Side-chain preferences of a minibinder against an ASCH domain-containing protein

The surface covered by the binder was formed largely from loops of the target, an ASCH domain-containing protein from Bacillaceae, with contributions from neighboring strands and helices. It mixed aromatic and aliphatic side chains with acidic residues and exposed backbone groups. The binder was a helical miniprotein of 66 residues. All structures and changes in binding were predicted computationally, not measured.

Target sequence: MDFDKQQWPAKFDINKLVTIPEDIEKIIQGDKTAVRRNDRYADPGDKLELDGHTVIVENVYPQKLRDISDVDARQEGYNSLKEYKQGITSIHGEEVWDSDLIVWSHILHTVQKG

Starting binder sequence: SEITEAEAKALVKAAVERRREEMGGKLESKSKEQVLWKLKFMRDANTKEQAIEALLKILAAFSILQ

Predicted complex (target, then binder):
Amino acid sequence: MDFDKQQWPAKFDINKLVTIPEDIEKIIQGDKTAVRRNDRYADPGDKLELDGHTVIVENVYPQKLRDISDVDARQEGYNSLKEYKQGITSIHGEEVWDSDLIVWSHILHTVQKG
Amino acid sequence: SEITEAEAKALVKAAVERRREEMGGKLESKSKEQVLWKLKFMRDANTKEQAIEALLKILAAFSILQ
Repeated sequence: MDFDKQQWPAKFDINKLVTIPEDIEKIIQGDKTAVRRNDRYADPGDKLELDGHTVIVENVYPQKLRDISDVDARQEGYNSLKEYKQGITSIHGEEVWDSDLIVWSHILHTVQKG
Repeated sequence: SEITEAEAKALVKAAVERRREEMGGKLESKSKEQVLWKLKFMRDANTKEQAIEALLKILAAFSILQ
């Protein structure tokens, strides 16, 4: 699926990209390097501060929810695609995986101090 | 029975406003743009009923990925 970047909707506020304390901790520790949201919150090169740590957005792209891979799930801090899917399915039911829903993937790099 | 582009835009506007009201009022204005953009890629949105269901799925997904 080709998502023409010229047609991308306007981005949201990067400071709202990560709001859950458990996810912040995983990002800082390097256990989570991707955040998928319903909206685009950044462009590559944008920076945010999480608990005193600088986090750089390395890449941003839309993808279909049903095309999320095992690598994608591990980047989110899950042990496998199966674990990731179980979480999503518990909230929205199994049929969400047979849909054309699109999510925005943000790939993150936490700058190490020292 | 196929909807026009104008009808789809009107349905999106109404659905976003209803969701905004249900959530206590605060969807960013950019949410309408995102919903319209996403609707373009949902294959089974050719009738009014299908477009409504697709819009409801898009709006519900706001809570999935935080």

In the starting model, the binder's second helix laid W37 against target F3, P9, P62, I102 and W104, while its third helix and tail reached target R37, N38, I88, H92 and L101. Each variant was built on the running best, initially this design, and compared with it.

The first variant combined E33F and M42S. In the binder's second helix, E33 had rested on target P9 and hydrogen-bonded to the backbone of A10, while M42, in the following loop, had lain against target D100 and L101. The variant ranked lower. No reliable complex was obtained, and either the loss of a hydrogen-bonding group or the shortening of the methionine could have been responsible.

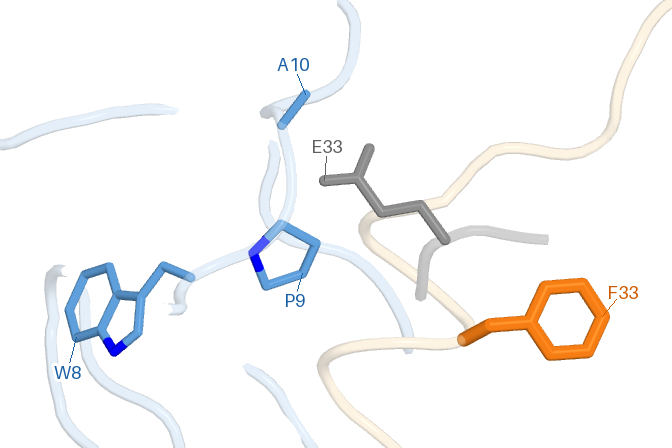
E33F overlaid on the earlier pose, with the old side chain in gray, the new one in orange and target W8, P9 and A10 in blue. The close-ups each come from a single predicted structure, whose polar contacts are dashed; the text follows the consensus of the predictions, so the two can differ.

F62Y added a hydroxyl to a ring in the binder's third helix that had packed against target N38. The predicted effect was negative. The binder could not be placed with confidence, leaving the cost of so small a change unexplained.

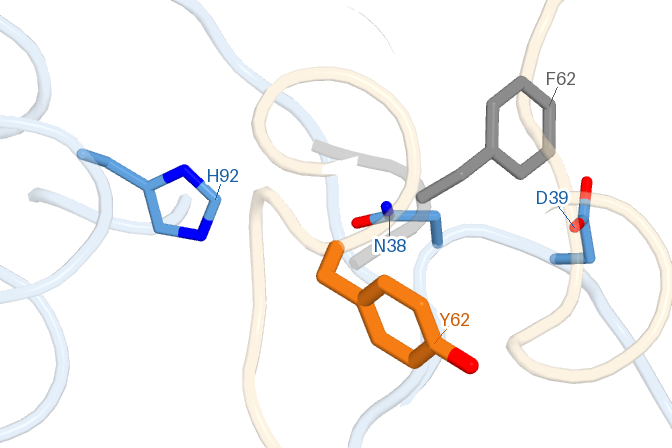
F62Y beside target N38, D39 and H92.

K38R and K57Q replaced two binder lysines. K38, in the second helix, had hydrogen-bonded to the backbone of target N38 and I102, and K57, in the third, had leaned on target L101. The calculation disfavored the pair and left the binder's position uncertain. A broad guanidinium group may have fitted poorly where lysine's compact amine had sat, although the substitutions were not separated.

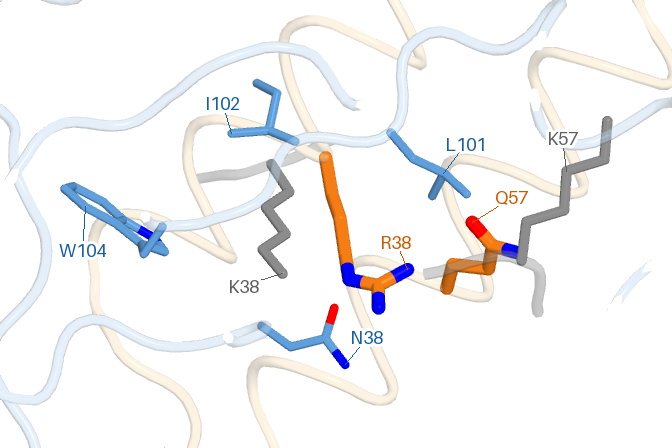
K38R and K57Q superposed on the earlier pose, with target N38, L101, I102 and W104.

E28W and R43K both fell in binder loops. E28 had contacted target F12 and formed a salt bridge with K16. R43 had made a salt bridge and a main-chain hydrogen bond with target D100, close to the like charge of target R66. Predicted affinity was lower, and the new contacts could not be assigned. Tryptophan could not have kept the salt bridge at position 28, which offered one possible cause.

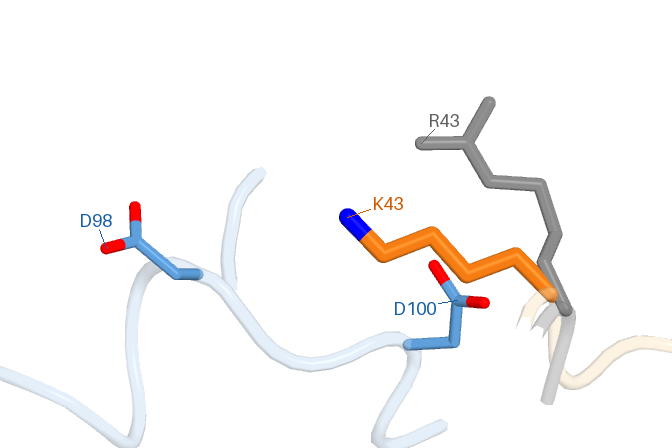
R43K near target D98 and D100.

F41P altered the end of the binder's second helix, where phenylalanine had nestled against target M1, F3 and I102. It was predicted to weaken binding. Although no dependable structure emerged, proline probably sacrificed hydrophobic packing and, lacking an amide hydrogen, may also have disturbed the helix.

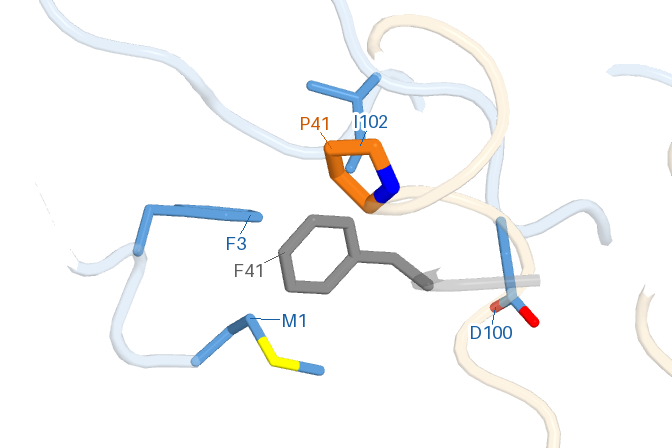
F41P laid onto the earlier pose among target M1, F3, D100 and I102.

E33R reversed the charge of the binder glutamate that had met target P9 and the backbone of A10. This variant ranked below the running best, with no well-defined binding mode. A carboxylate can accept a hydrogen bond from a backbone amide, a role that arginine presumably could not fill.

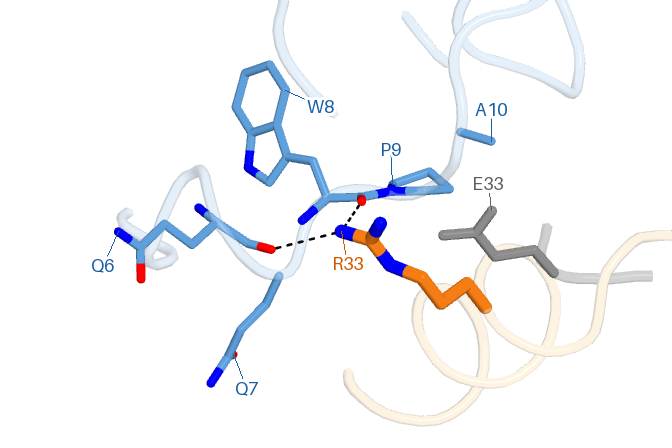
E33R alongside the target stretch from Q6 to A10.

E28F and Q66W introduced two aromatic residues. Binder E28 had engaged target F12 and K16, and the binder's terminal Q66 had hydrogen-bonded through its main chain to target R37. Their joint predicted effect was negative, and the modelled arrangement was unreliable. Loss of the salt bridge to target K16 was again a plausible cause, as was excess bulk at the terminus.

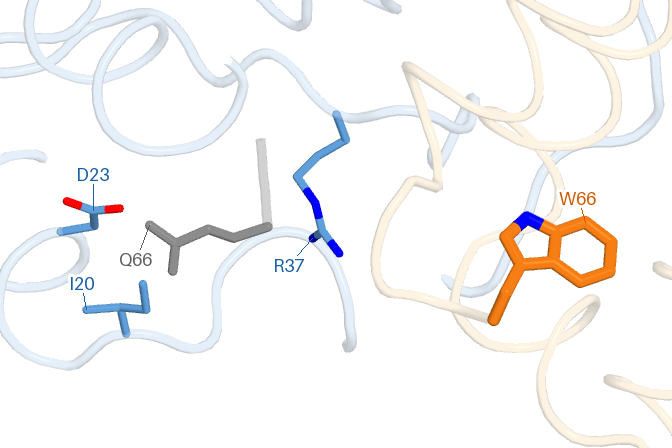
Q66W overlaid on the earlier pose, with target I20, D23 and R37.

R43I was paired with L65I. Binder R43 had formed its salt bridge with target D100, while binder L65, in the tail, had packed against target R36, R37 and V103 and bonded to R37 through its own backbone. The combination was disfavored by the calculation. Without a trustworthy complex, the lost charge could not be distinguished from the effect of placing a β-branched residue at either site.

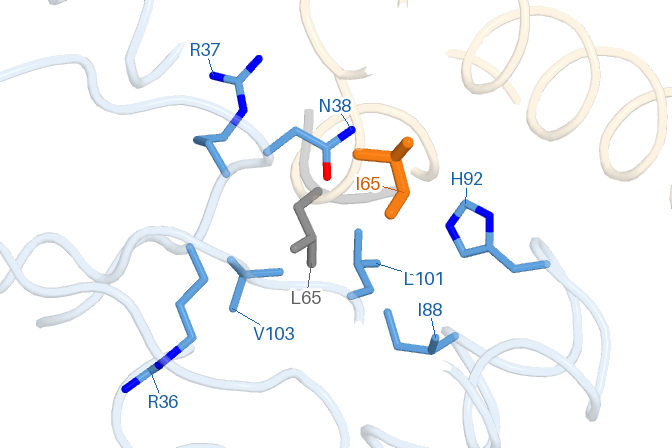
Binder L65I with target R36, R37, N38, I88, H92 and V103.

A61K put a long, charged side chain in the binder's third helix, where alanine had made a main-chain hydrogen bond to target N38. Predicted affinity fell, and the binder's placement was unresolved. A backbone that approached the target so closely may have left little room for lysine.

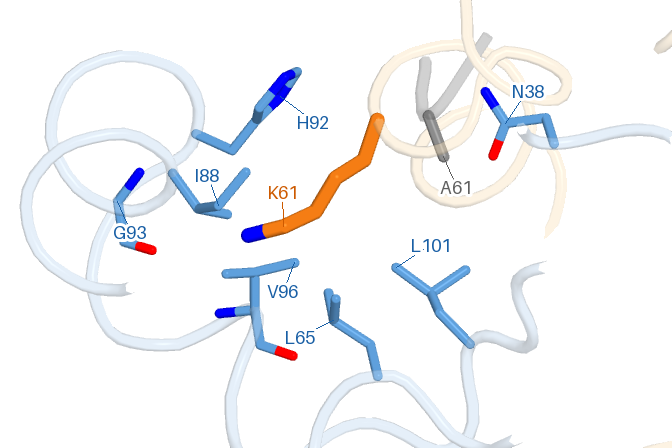
A61K superposed on the earlier pose, near target N38, L65, I88, H92 and L101.

K40S shortened a residue of the binder's second helix that had only grazed target Q7. The variant ranked lower and gave no convincing complex. So slight a contact did not explain the result, though serine's weaker helix propensity may have contributed.

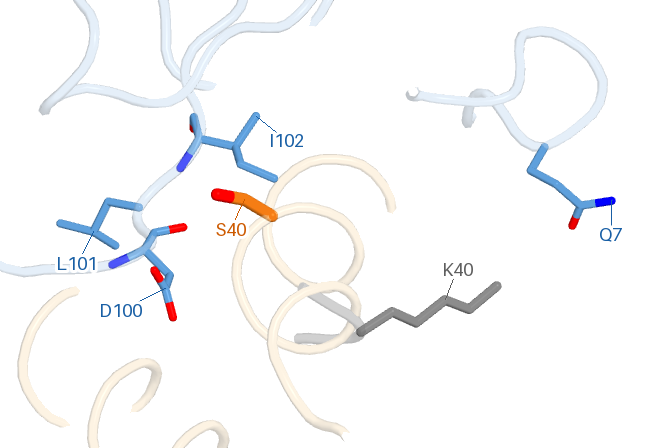
K40S laid onto the earlier pose, with target Q7, D100, L101 and I102.

Q34R replaced a glutamine in the binder's second helix that had lain against target P9 and D39 and hydrogen-bonded to W104. The substitution was predicted to weaken binding. Its contacts remained uncertain, but arginine may have been too large for the site, despite the nearby negative charge of target D39.

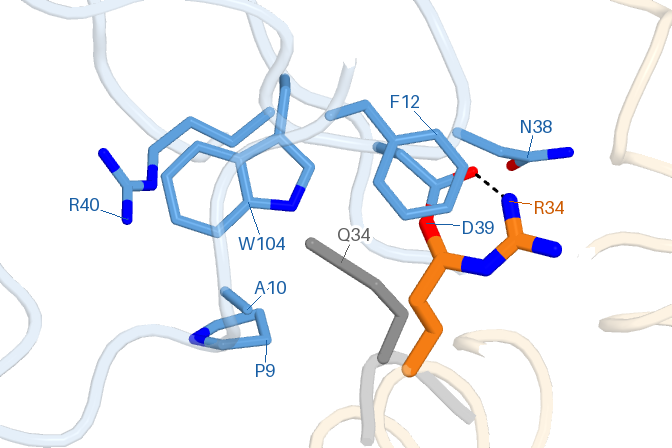
Q34R among target P9, N38, D39, R40 and W104.

K57E reversed a charge in the binder's third helix, where lysine had rested on target L101. The predicted effect was negative, with no secure placement of the binder. Glutamate offered less aliphatic surface and may have been repelled by target D100, which adjoins L101 in the chain.

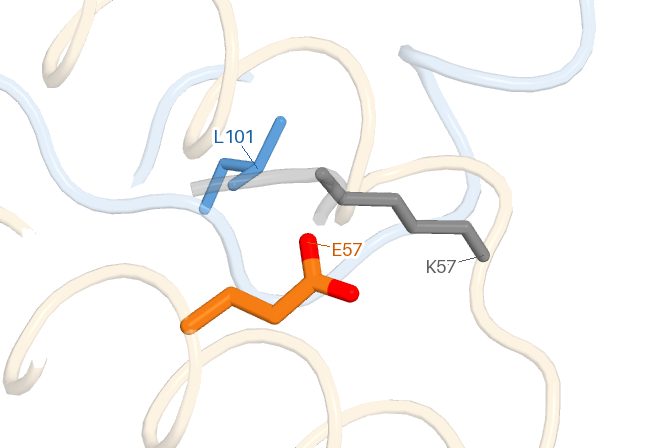
K57E overlaid on the earlier pose beside target L101.

K38E made the same reversal at the binder lysine that had linked the backbones of target N38 and I102. Predicted affinity was lower. The geometry was not established, but a carboxylate cannot donate hydrogen bonds to backbone carbonyls, so that link was probably lost.

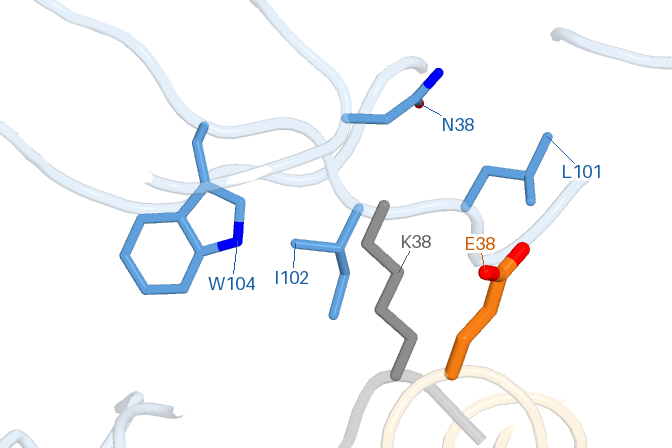
K38E superposed on the earlier pose, with target N38, L101, I102 and W104.

Q34N was combined with F62Y. Binder Q34 had contacted target P9, D39 and W104, and binder F62 had lain on target N38. The variant ranked far higher and became the running best, carrying both substitutions forward. N34 kept the packing on target P9 and the hydrogen bond to W104, and now also bonded to D39 and the backbone of N38. Y62 packed against target N38 and D39 and hydrogen-bonded to the latter. Elsewhere, binder S31 gained a hydrogen bond to target D39, binder K38 settled against target I102, and binder L65 lost its hold on target R37.

The shorter amide appeared to let a polar network close around target D39. Because F62Y alone had been disfavored, Q34N made the difference when tyrosine was present. Whether asparagine would have sufficed without it was not tested.

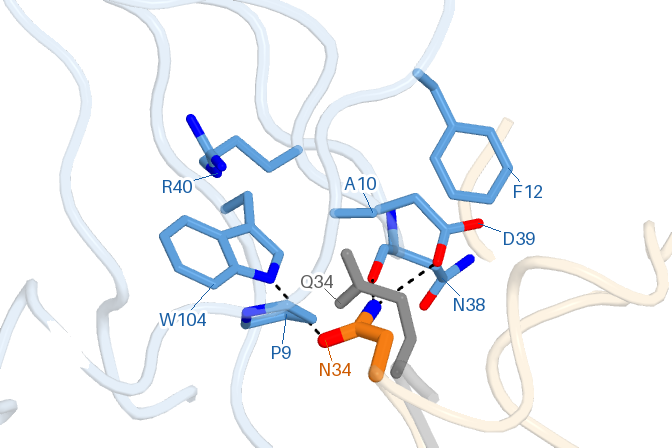
Q34N among target P9, N38, D39 and W104.

E33I and N34I placed isoleucines side by side in the binder's second helix. Both original residues had touched target P9, with E33 bonding to the backbone of target A10, and N34 to target N38, D39 and W104. The calculation strongly disfavored this variant and found no reliable pose. Isoleucine side chains could replace none of those hydrogen bonds, which was the likely cause, although the loss could not be divided between the positions.

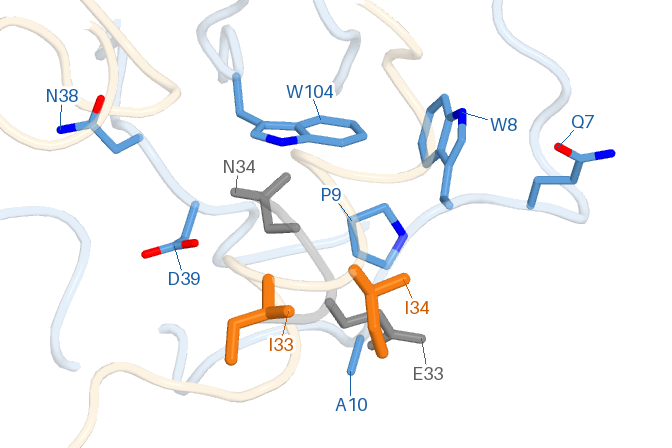
E33I and N34I laid onto the earlier pose, with target P9, A10, N38, D39 and W104.

R43P changed the loop after the binder's second helix. Arginine had engaged target D100 through packing, a salt bridge and a main-chain hydrogen bond, while lying near target R66. The substitution was predicted to strengthen binding and was kept in the new running best. P43 retained only the packing against target D100, and binder L65 gained contacts with the target's L65 and W97. Proline may have stiffened the loop while relieving repulsion from target R66. R43I had also removed the charge, but its pairing with L65I prevented a direct comparison.

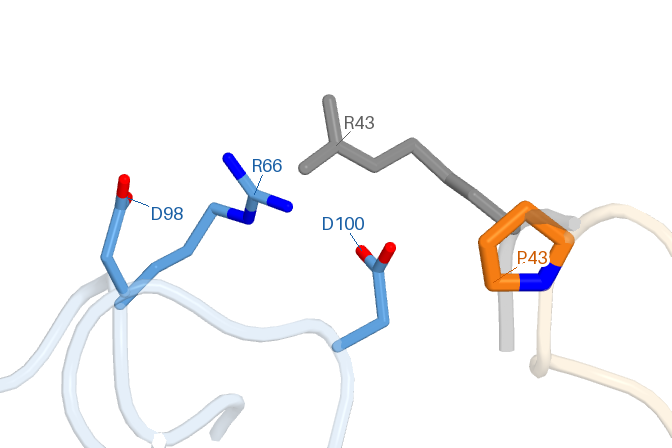
R43P near target R66, D98 and D100.

E28D and K38L shortened the binder's acidic contact with target F12 and K16 and replaced the lysine that had bonded to the backbones of target N38 and I102. Predicted affinity was much lower, and no credible complex resulted. Leucine lacked a side-chain donor, and aspartate may have fallen short of target K16. Either could have accounted for the decline.

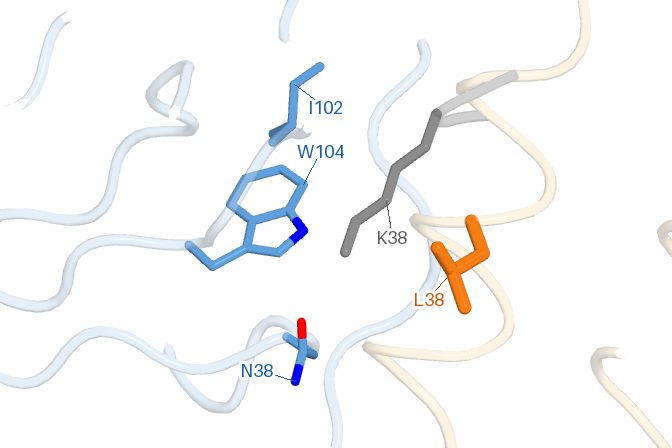
K38L overlaid on the earlier pose, with target N38, I102 and W104.

K57F introduced a ring into the binder's third helix, where lysine by then only brushed target L101. The variant ranked far lower and could not be positioned reliably. The marginal contact did not explain a penalty of this size, which may have reflected a role for lysine in the binder's charge balance or fold.

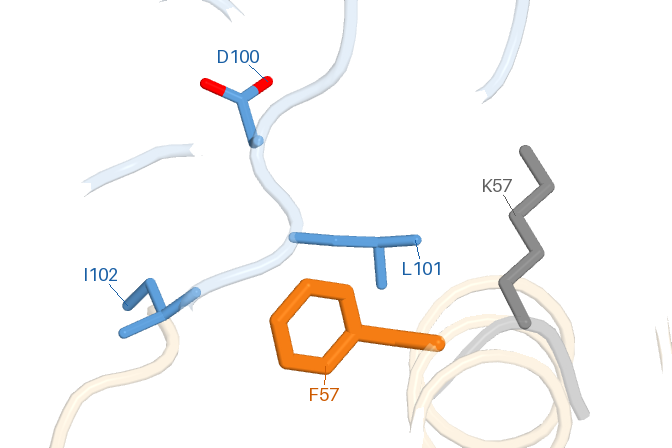
K57F superposed on the earlier pose near target D100, L101 and I102.

E33L exchanged the binder glutamate that had packed on target P9 and bonded to the backbone of A10 for a nonpolar residue of similar size. The predicted effect was strongly negative. Leucine made only glancing contact with target P9 and A10. Binder N34 gained packing on target D39, and binder K38 a further hydrogen bond to target N38, while binder I64 shifted from target T89 to I88 and binder L65 lost target W97. These rearrangements apparently did not compensate for the missing bond to target A10, an interpretation consistent with every other replacement of E33.

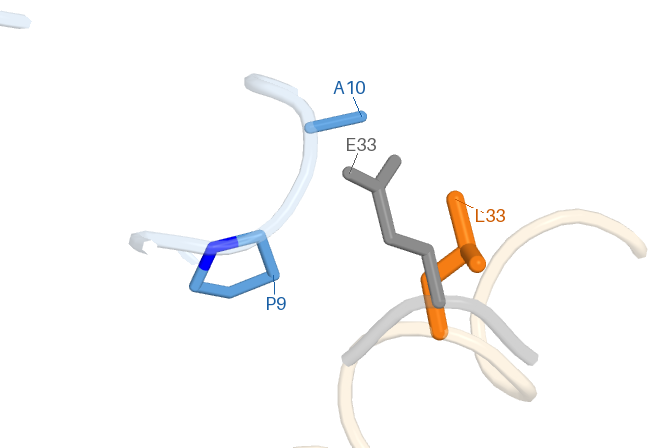
E33L beside target P9 and A10.

The best design overall carried Q34N, R43P and F62Y. It ranked far above the starting design, and its interface was predicted with confidence.

Final binder sequence: SEITEAEAKALVKAAVERRREEMGGKLESKSKENVLWKLKFMPDANTKEQAIEALLKILAAYSILQ

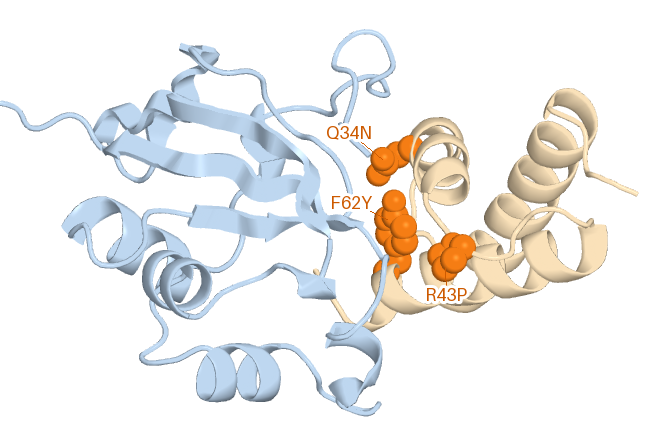
The whole final complex, with the target in pale blue, the binder in pale orange and the side chains that differ from the start as orange spheres.

Taken together, the predictions favored a binder whose second helix combined aromatic packing with closely fitted polar groups. Binder W37 and F41 covered the hydrophobic surface around target F3 and I102, although W37 was never varied and F41 was replaced only by proline. The preferred polar residues were glutamate at 33 for the backbone of target A10, lysine at 38 for the backbones of target N38 and I102, and asparagine at 34 together with tyrosine at 62, which joined binder S31 around target D39. At the margins, proline was favored at 43. Binder E28 stayed paired with target K16, and binder M42 and L65 supplied nonpolar packing, though these positions were varied only in combinations.

The calculations argued against nonpolar or positive residues at binder position 33, arginine at 34, proline at 41, lysine at 61, and tyrosine at 62 while glutamine remained at 34. Every variant that replaced a binder lysine at 38, 40 or 57 also ranked lower, even where the contact was slight. Above all, the predictions favored keeping side chains of suitable length and polarity to hydrogen-bond with the target's exposed backbone and D39.